# Minibinder substitutions against a platypus C-type lectin domain protein

The target is C-type lectin domain family 2 member L-like isoform X1, from Ornithorhynchus anatinus.

Target sequence: MQQPSESRGEKGWGKGIAGLRARCPTCPSEPCPSDAWQYHHRKCYFLSEDQGEWTEGQQSCSSQGASLAVIEDERELATLRKLMFKKECWIGLRKNERYFFWVNGTKLDSKRFQVSDHADCAYITPSTVSTSSCEMRRNWICSCRPFHSSKPIL

Starting binder sequence: GILGIILKLIPLVMKAAQDGKISKEEAANILQALLMTAYEEADPMSPETQAVAESIRTAEEILYKEIKAEKAQ

All structures and binding changes described here are computational predictions, and none has been confirmed by measurement.

## Glycine in place of Ala42

Relative to the starting design, glycine in place of Ala42 is predicted to leave association with the target about the same. Neither residue makes a lasting target contact from this binder loop, so the starting design remains the current lead.

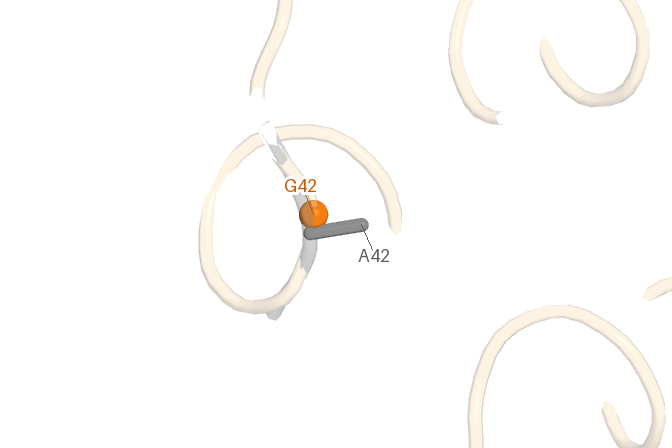
Glycine in place of Ala42, with old in gray and new in orange; target residues, blue in close-ups, are too distant to appear here. The close-ups each come from a single predicted structure, whose polar contacts are dashed; a bond that most other predictions lack is treated as absent in the text.

## Aspartate in place of Tyr64

In this model, aspartate in place of Tyr64 appears to leave the binder worse at binding. Tyr64, on helix 3, rests against target Glu135 and Met136, whereas the variant cannot be placed reliably. A short acid probably covers methionine poorly and may repel the glutamate.

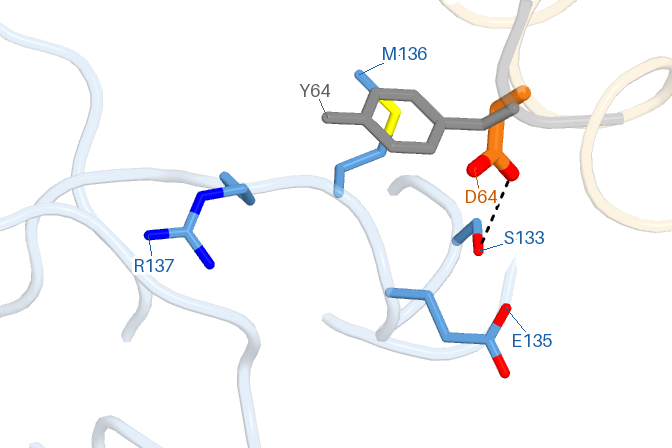
Aspartate in place of Tyr64, with target Ser133, Glu135, Met136 and Arg137.

## Histidine in place of Glu60

Introduced into this binder, histidine in place of Glu60 is predicted to be neutral for binding. Both side chains lie against target Met136 from helix 3, which may explain the tolerance. Elsewhere, binder Glu61 gains contact with that methionine, and binder Glu40 replaces Pro44 against target Lys86. The substitution is not kept.

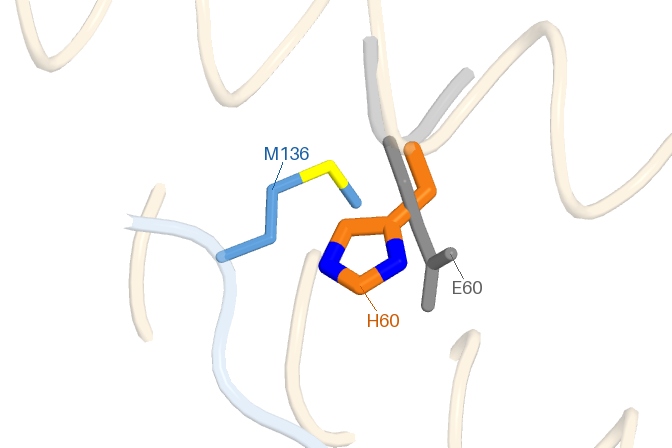
Histidine in place of Glu60, beside target Met136.

## Asparagine in place of Met45

Relative to the current lead, asparagine in place of Met45 strengthens the predicted association. The loop methionine leans on target Ser127, which asparagine only grazes.

The benefit may come from shifts along helix 3. Binder Glu61 takes over from Glu60 against target Met136, and binder Tyr64 trades target Glu135 for Arg137. However, binder Arg57 also nears the similarly charged target Arg138, and binder Pro44 leaves target Lys86, so the cause is uncertain. This variant becomes the current lead.

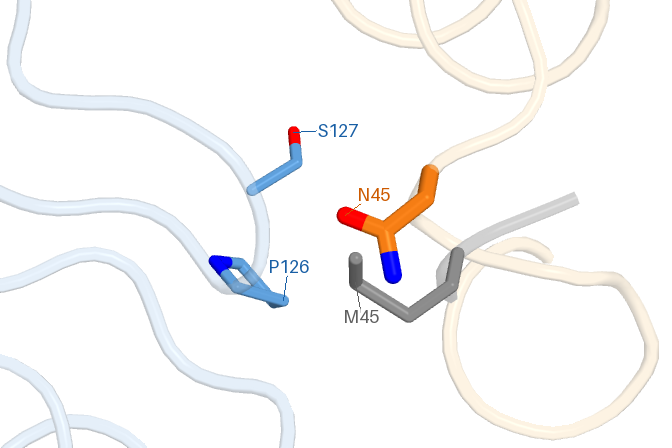
Asparagine in place of Met45, beside target Pro126 and Ser127.

## Serine in place of Ala59

In this model, serine in place of Ala59 appears to make the binder worse at binding. Neither residue steadily touches the target, though contact with target Met136 reverts from binder Glu61 to Glu60. Serine favors helices less than alanine does and may unsettle helix 3.

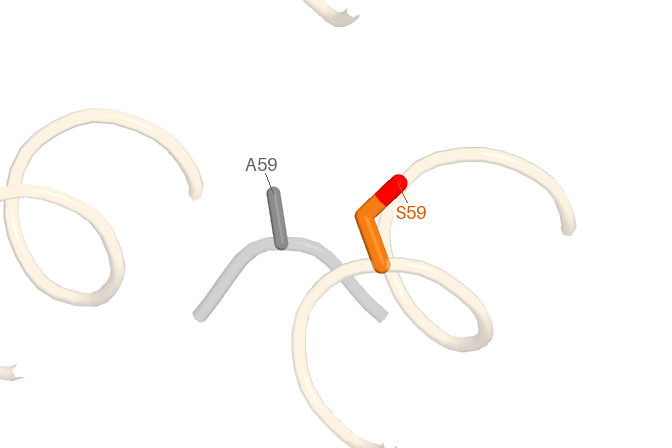
Serine in place of Ala59, with no target residue near enough to draw.

## Glutamate in place of Ser55

Glutamate in place of Ser55 is a neutral change for predicted binding. This helix 3 position has no consistent target partner before or after, so the added charge seems to have little to act on. Ser55 stays.

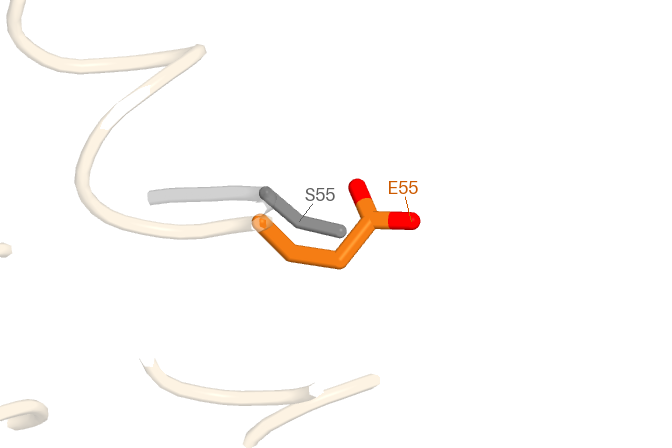
Glutamate in place of Ser55, with no target residue in range.

## Phenylalanine in place of Tyr64

Compared with the current lead, phenylalanine in place of Tyr64 greatly weakens the computed association. Tyrosine lies against target Met136 and Arg137, while phenylalanine settles against Ser133, Glu135 and Met136. Binder Arg57 also moves away from target Arg138. The hydroxyl may help position the ring, but no hydrogen bond is seen that would explain so large a loss.

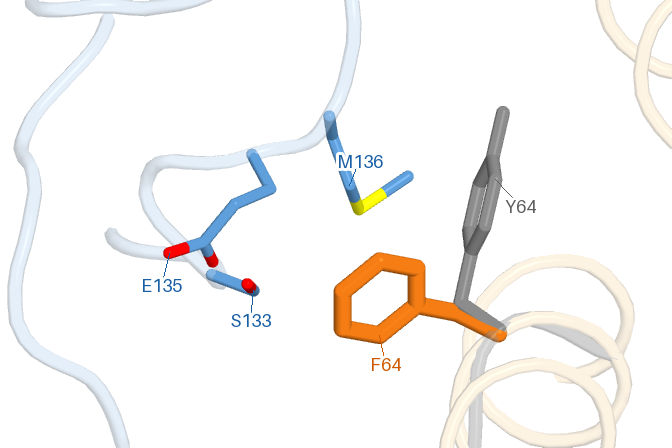
Phenylalanine in place of Tyr64 near target Ser133, Glu135 and Met136, with the old binder overlaid on the new pose.

## Alanine in place of Leu35, lysine in place of Glu61, phenylalanine in place of Tyr64

In this model, these three substitutions appear to leave the binder far worse at binding. In the current lead, Leu35 on helix 2 meets target Glu88, while binder Glu61 and Tyr64 share target Met136. The variant has no dependable bound structure. Phenylalanine is already very damaging alone, so the effects of the other two remain unknown.

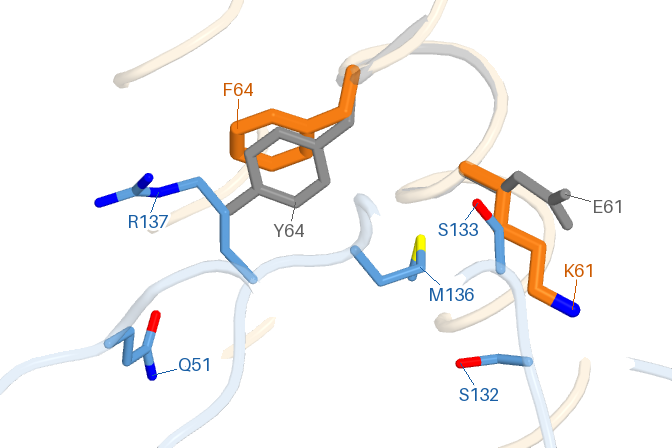
Phenylalanine in place of Tyr64 and lysine in place of Glu61, overlaid on the earlier pose near target Gln51, Met136 and Arg137.

## Methionine in place of Arg57

Introduced into helix 3, methionine in place of Arg57 is a major predicted setback for binding. Arginine forms a salt bridge with target Glu88 and a hydrogen bond with target Tyr123, and without it the binder's placement is uncertain. Those polar links, which methionine cannot reproduce, probably outweigh any repulsion from target Arg138.

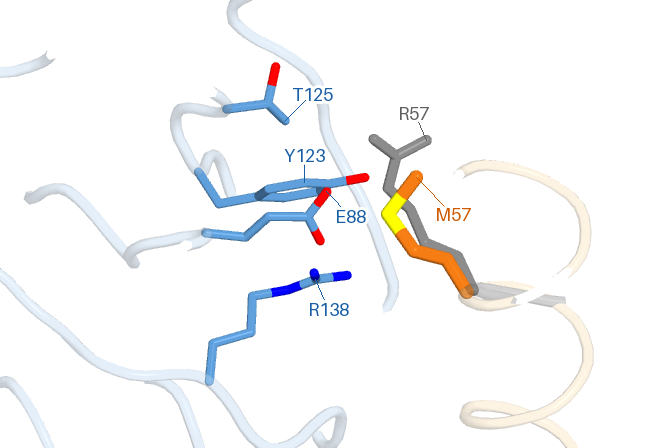
Methionine in place of Arg57, overlaid on the earlier pose near target Glu88, Tyr123 and Arg138.

## Aspartate in place of Glu40

Against the current lead, aspartate in place of Glu40 weakens the modelled association. Glutamate reaches from helix 2 to lie along target Lys86, but aspartate hardly meets it. Since the charge is unchanged, reach seems to matter here.

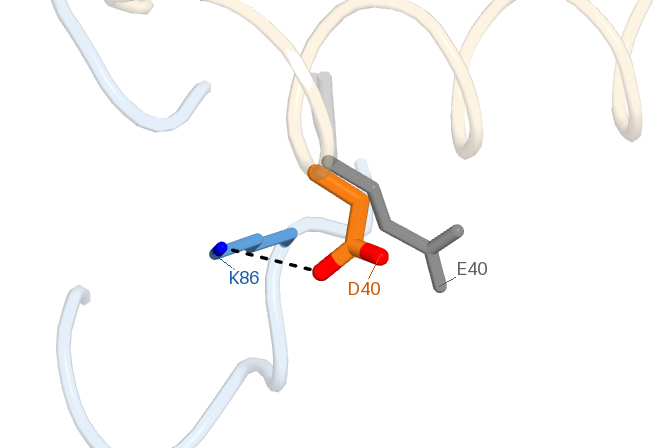
Aspartate in place of Glu40, beside target Lys86.

## Alanine in place of Tyr64

In this model, alanine in place of Tyr64 appears to give a poorer binder. Contact with target Met136 and Arg137 dwindles to a faint touch on Met136, consistent with losing the ring's broad surface. The contacts do not explain why alanine costs less than phenylalanine.

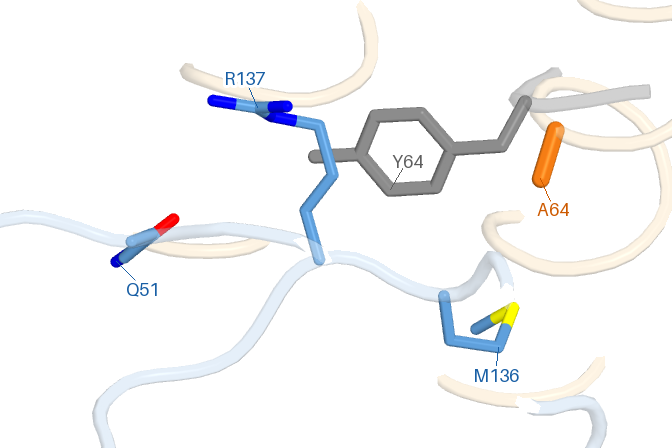
Alanine in place of Tyr64, with target Gln51, Met136 and Arg137.

## Asparagine in place of Tyr39

Asparagine in place of Tyr39 is a large setback for predicted binding. From helix 2, tyrosine nestles against target Lys86, Glu88 and Pro126 and hydrogen-bonds to Glu88. Asparagine keeps the Pro126 contact and bonds to the Lys86 backbone, apparently a poor exchange for the ring and the Glu88 link. Helix 3 contacts shift too, with binder Glu60 replacing Glu61 at target Met136.

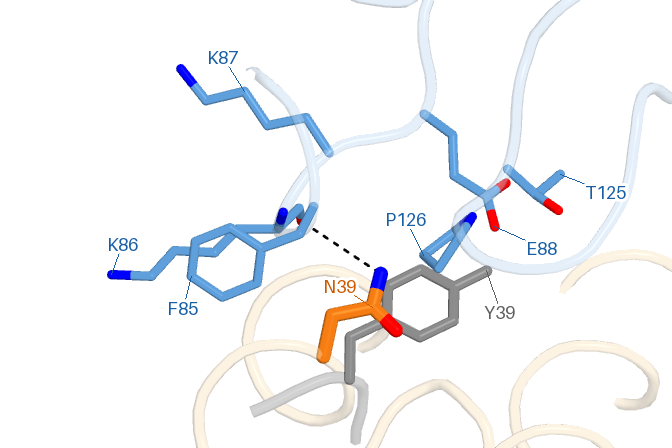
Asparagine in place of Tyr39, with target Lys86, Glu88 and Pro126.

## Lysine in place of Glu60

Relative to the current lead, lysine in place of Glu60 is predicted to strengthen the association. Glutamate only brushes target Met136, and lysine makes similarly light contact with target Gln51, Met136 and Arg137. No new salt bridge explains the gain, although a longer-range effect of reversing the charge is possible. Lys60 joins Asn45 in the current lead.

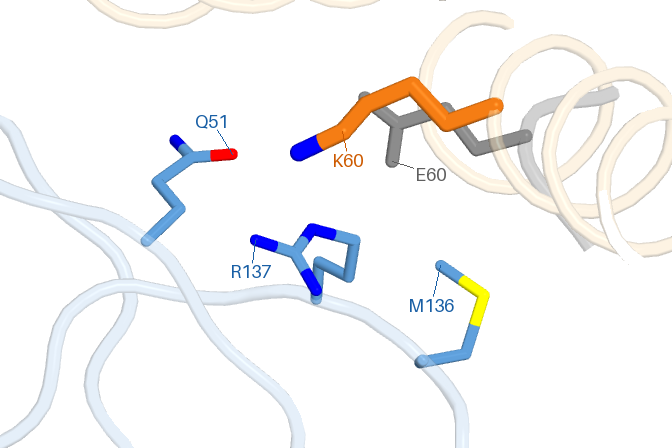
Lysine in place of Glu60, with target Gln51, Met136 and Arg137.

## Histidine in place of Tyr39, glutamate in place of Arg57, arginine in place of Tyr64

In this model, the three substitutions together appear to leave the binder much worse at binding. They replace both residues that bond to target Glu88, along with the ring against target Met136 and Arg137, and no trustworthy arrangement emerges. Binder Glu57 might repel target Glu88, but the loss cannot be assigned to any one substitution.

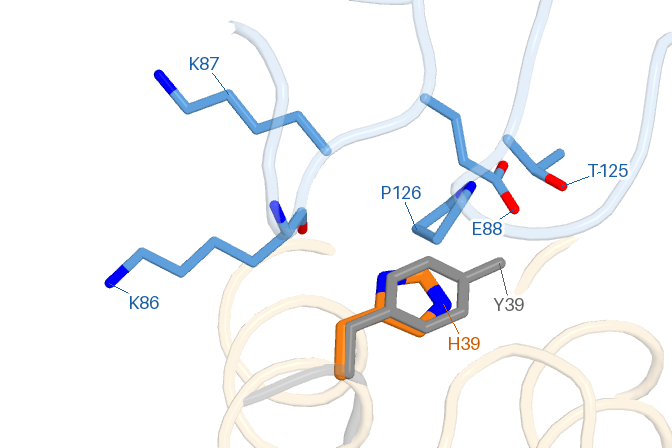
Histidine in place of Tyr39, overlaid on the earlier pose near target Lys86, Glu88 and Pro126.

## Glutamate in place of Met36, glycine in place of Ala42, glutamate in place of Lys71

Introduced together, these substitutions are a predicted improvement for binding. Met36 on helix 2 rests against target Lys86 and Lys87. Glutamate keeps the Lys86 contact and forms a salt bridge with Lys87, while binder Glu40 gains contact with target Phe85.

Binder positions 42 and 71 make no lasting target contact before or after, and Gly42 alone is neutral in the starting design. The salt bridge is therefore a plausible cause, though no variant isolates it. All three substitutions are carried forward.

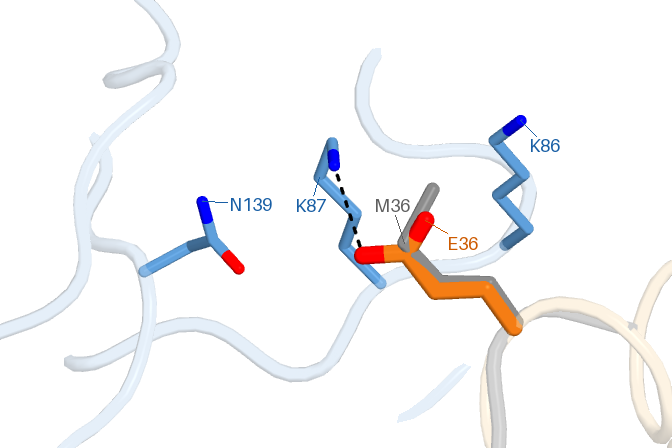
Glutamate in place of Met36, with target Lys86, Lys87 and Asn139.

## Tyrosine in place of Glu36, leucine in place of Glu40 and Glu71

Compared with the current lead, these three substitutions weaken the predicted association. Binder Tyr36 still touches target Lys86, but the bridge to Lys87 is gone. Binder Leu40 gives up glutamate's contact with target Phe85 and its bridge to Lys86, while position 71 on helix 3 still lacks a partner. Losing the charge pairs probably matters, though the individual effects cannot be separated.

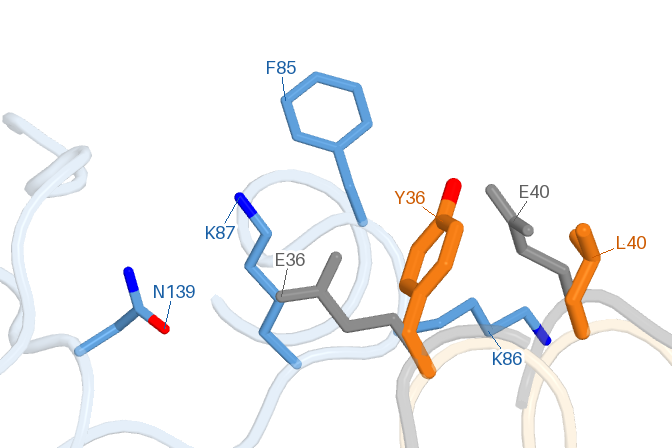
Tyrosine in place of Glu36 and leucine in place of Glu40, with target Phe85, Lys86 and Lys87.

## Leucine in place of Tyr39

In this model, leucine in place of Tyr39 appears to make a far poorer binder. Leucine still touches target Lys86, Glu88 and Pro126 but cannot hydrogen-bond to Glu88. This suggests that nonpolar contact is insufficient without the hydroxyl, the flat ring or both.

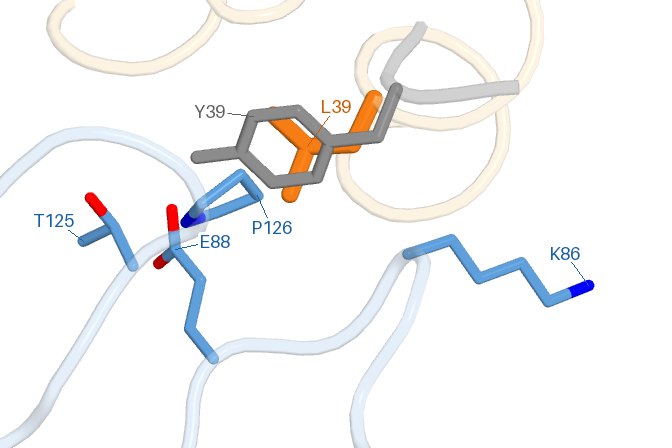
Leucine in place of Tyr39, with target Lys86, Glu88 and Pro126.

## Glutamate in place of Tyr39

Glutamate in place of Tyr39 is a severe setback for computed binding. The variant cannot be positioned with confidence. It removes the ring that lies against target Lys86 and Pro126, and offers target Glu88 a probably repulsive acid instead of a hydrogen-bond donor.

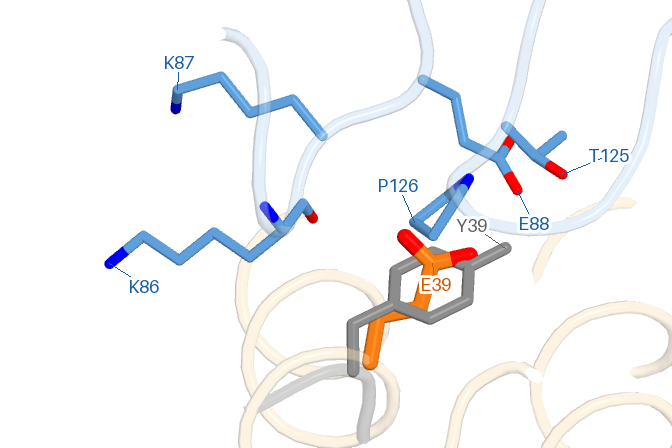
Glutamate in place of Tyr39, overlaid on the earlier pose near target Lys86, Glu88 and Pro126.

## The final design and what the target favors

The best design carries Glu36, Gly42, Asn45, Lys60 and Glu71. It is predicted to bind far better than the starting design, and its interface is modelled with confidence.

Final binder sequence: GILGIILKLIPLVMKAAQDGKISKEEAANILQALLETAYEEGDPNSPETQAVAESIRTAKEILYKEIKAEEAQ

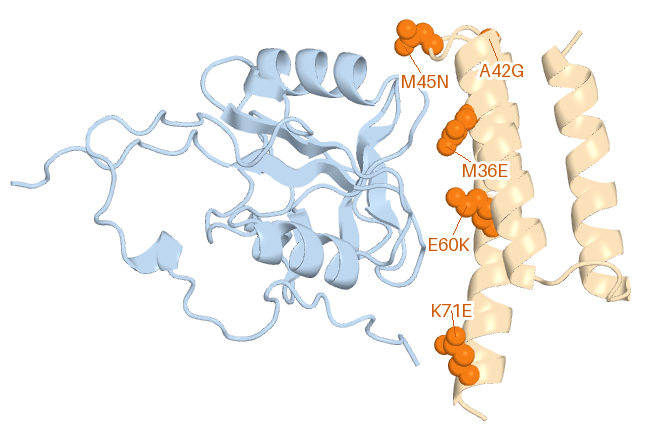
The final complex, with the target pale blue, the binder pale orange and side chains that differ from the start as orange spheres.

The predictions favor an interface built on binder Tyr39, Arg57 and Tyr64. The first two meet target Glu88 with an aromatic hydrogen-bond donor and a long positive side chain, while Tyr64 covers target Met136 and Arg137. Around them, the predictions favor glutamates at binder positions 36 and 40, paired with target Lys87 and Lys86 respectively, although the evidence at 36 comes only from combined substitutions. Binder Asn45 and Lys60 are also favored, for less evident reasons.

The final model has further contacts that are never tested singly. Binder Leu35 meets target Glu88, binder Pro44 and Gln50 hydrogen-bond to target Ser127, binder Glu61 rests on target Met136, and binder Lys68 pairs with target Glu53.

The predictions argue against shortening Glu40, exchanging both helix 2 glutamates at 36 and 40 for uncharged residues, or putting serine in place of Ala59. Above all, they favor keeping Tyr39, Arg57 and Tyr64, where every replacement tried lowers predicted binding, even the seemingly conservative phenylalanine at position 64.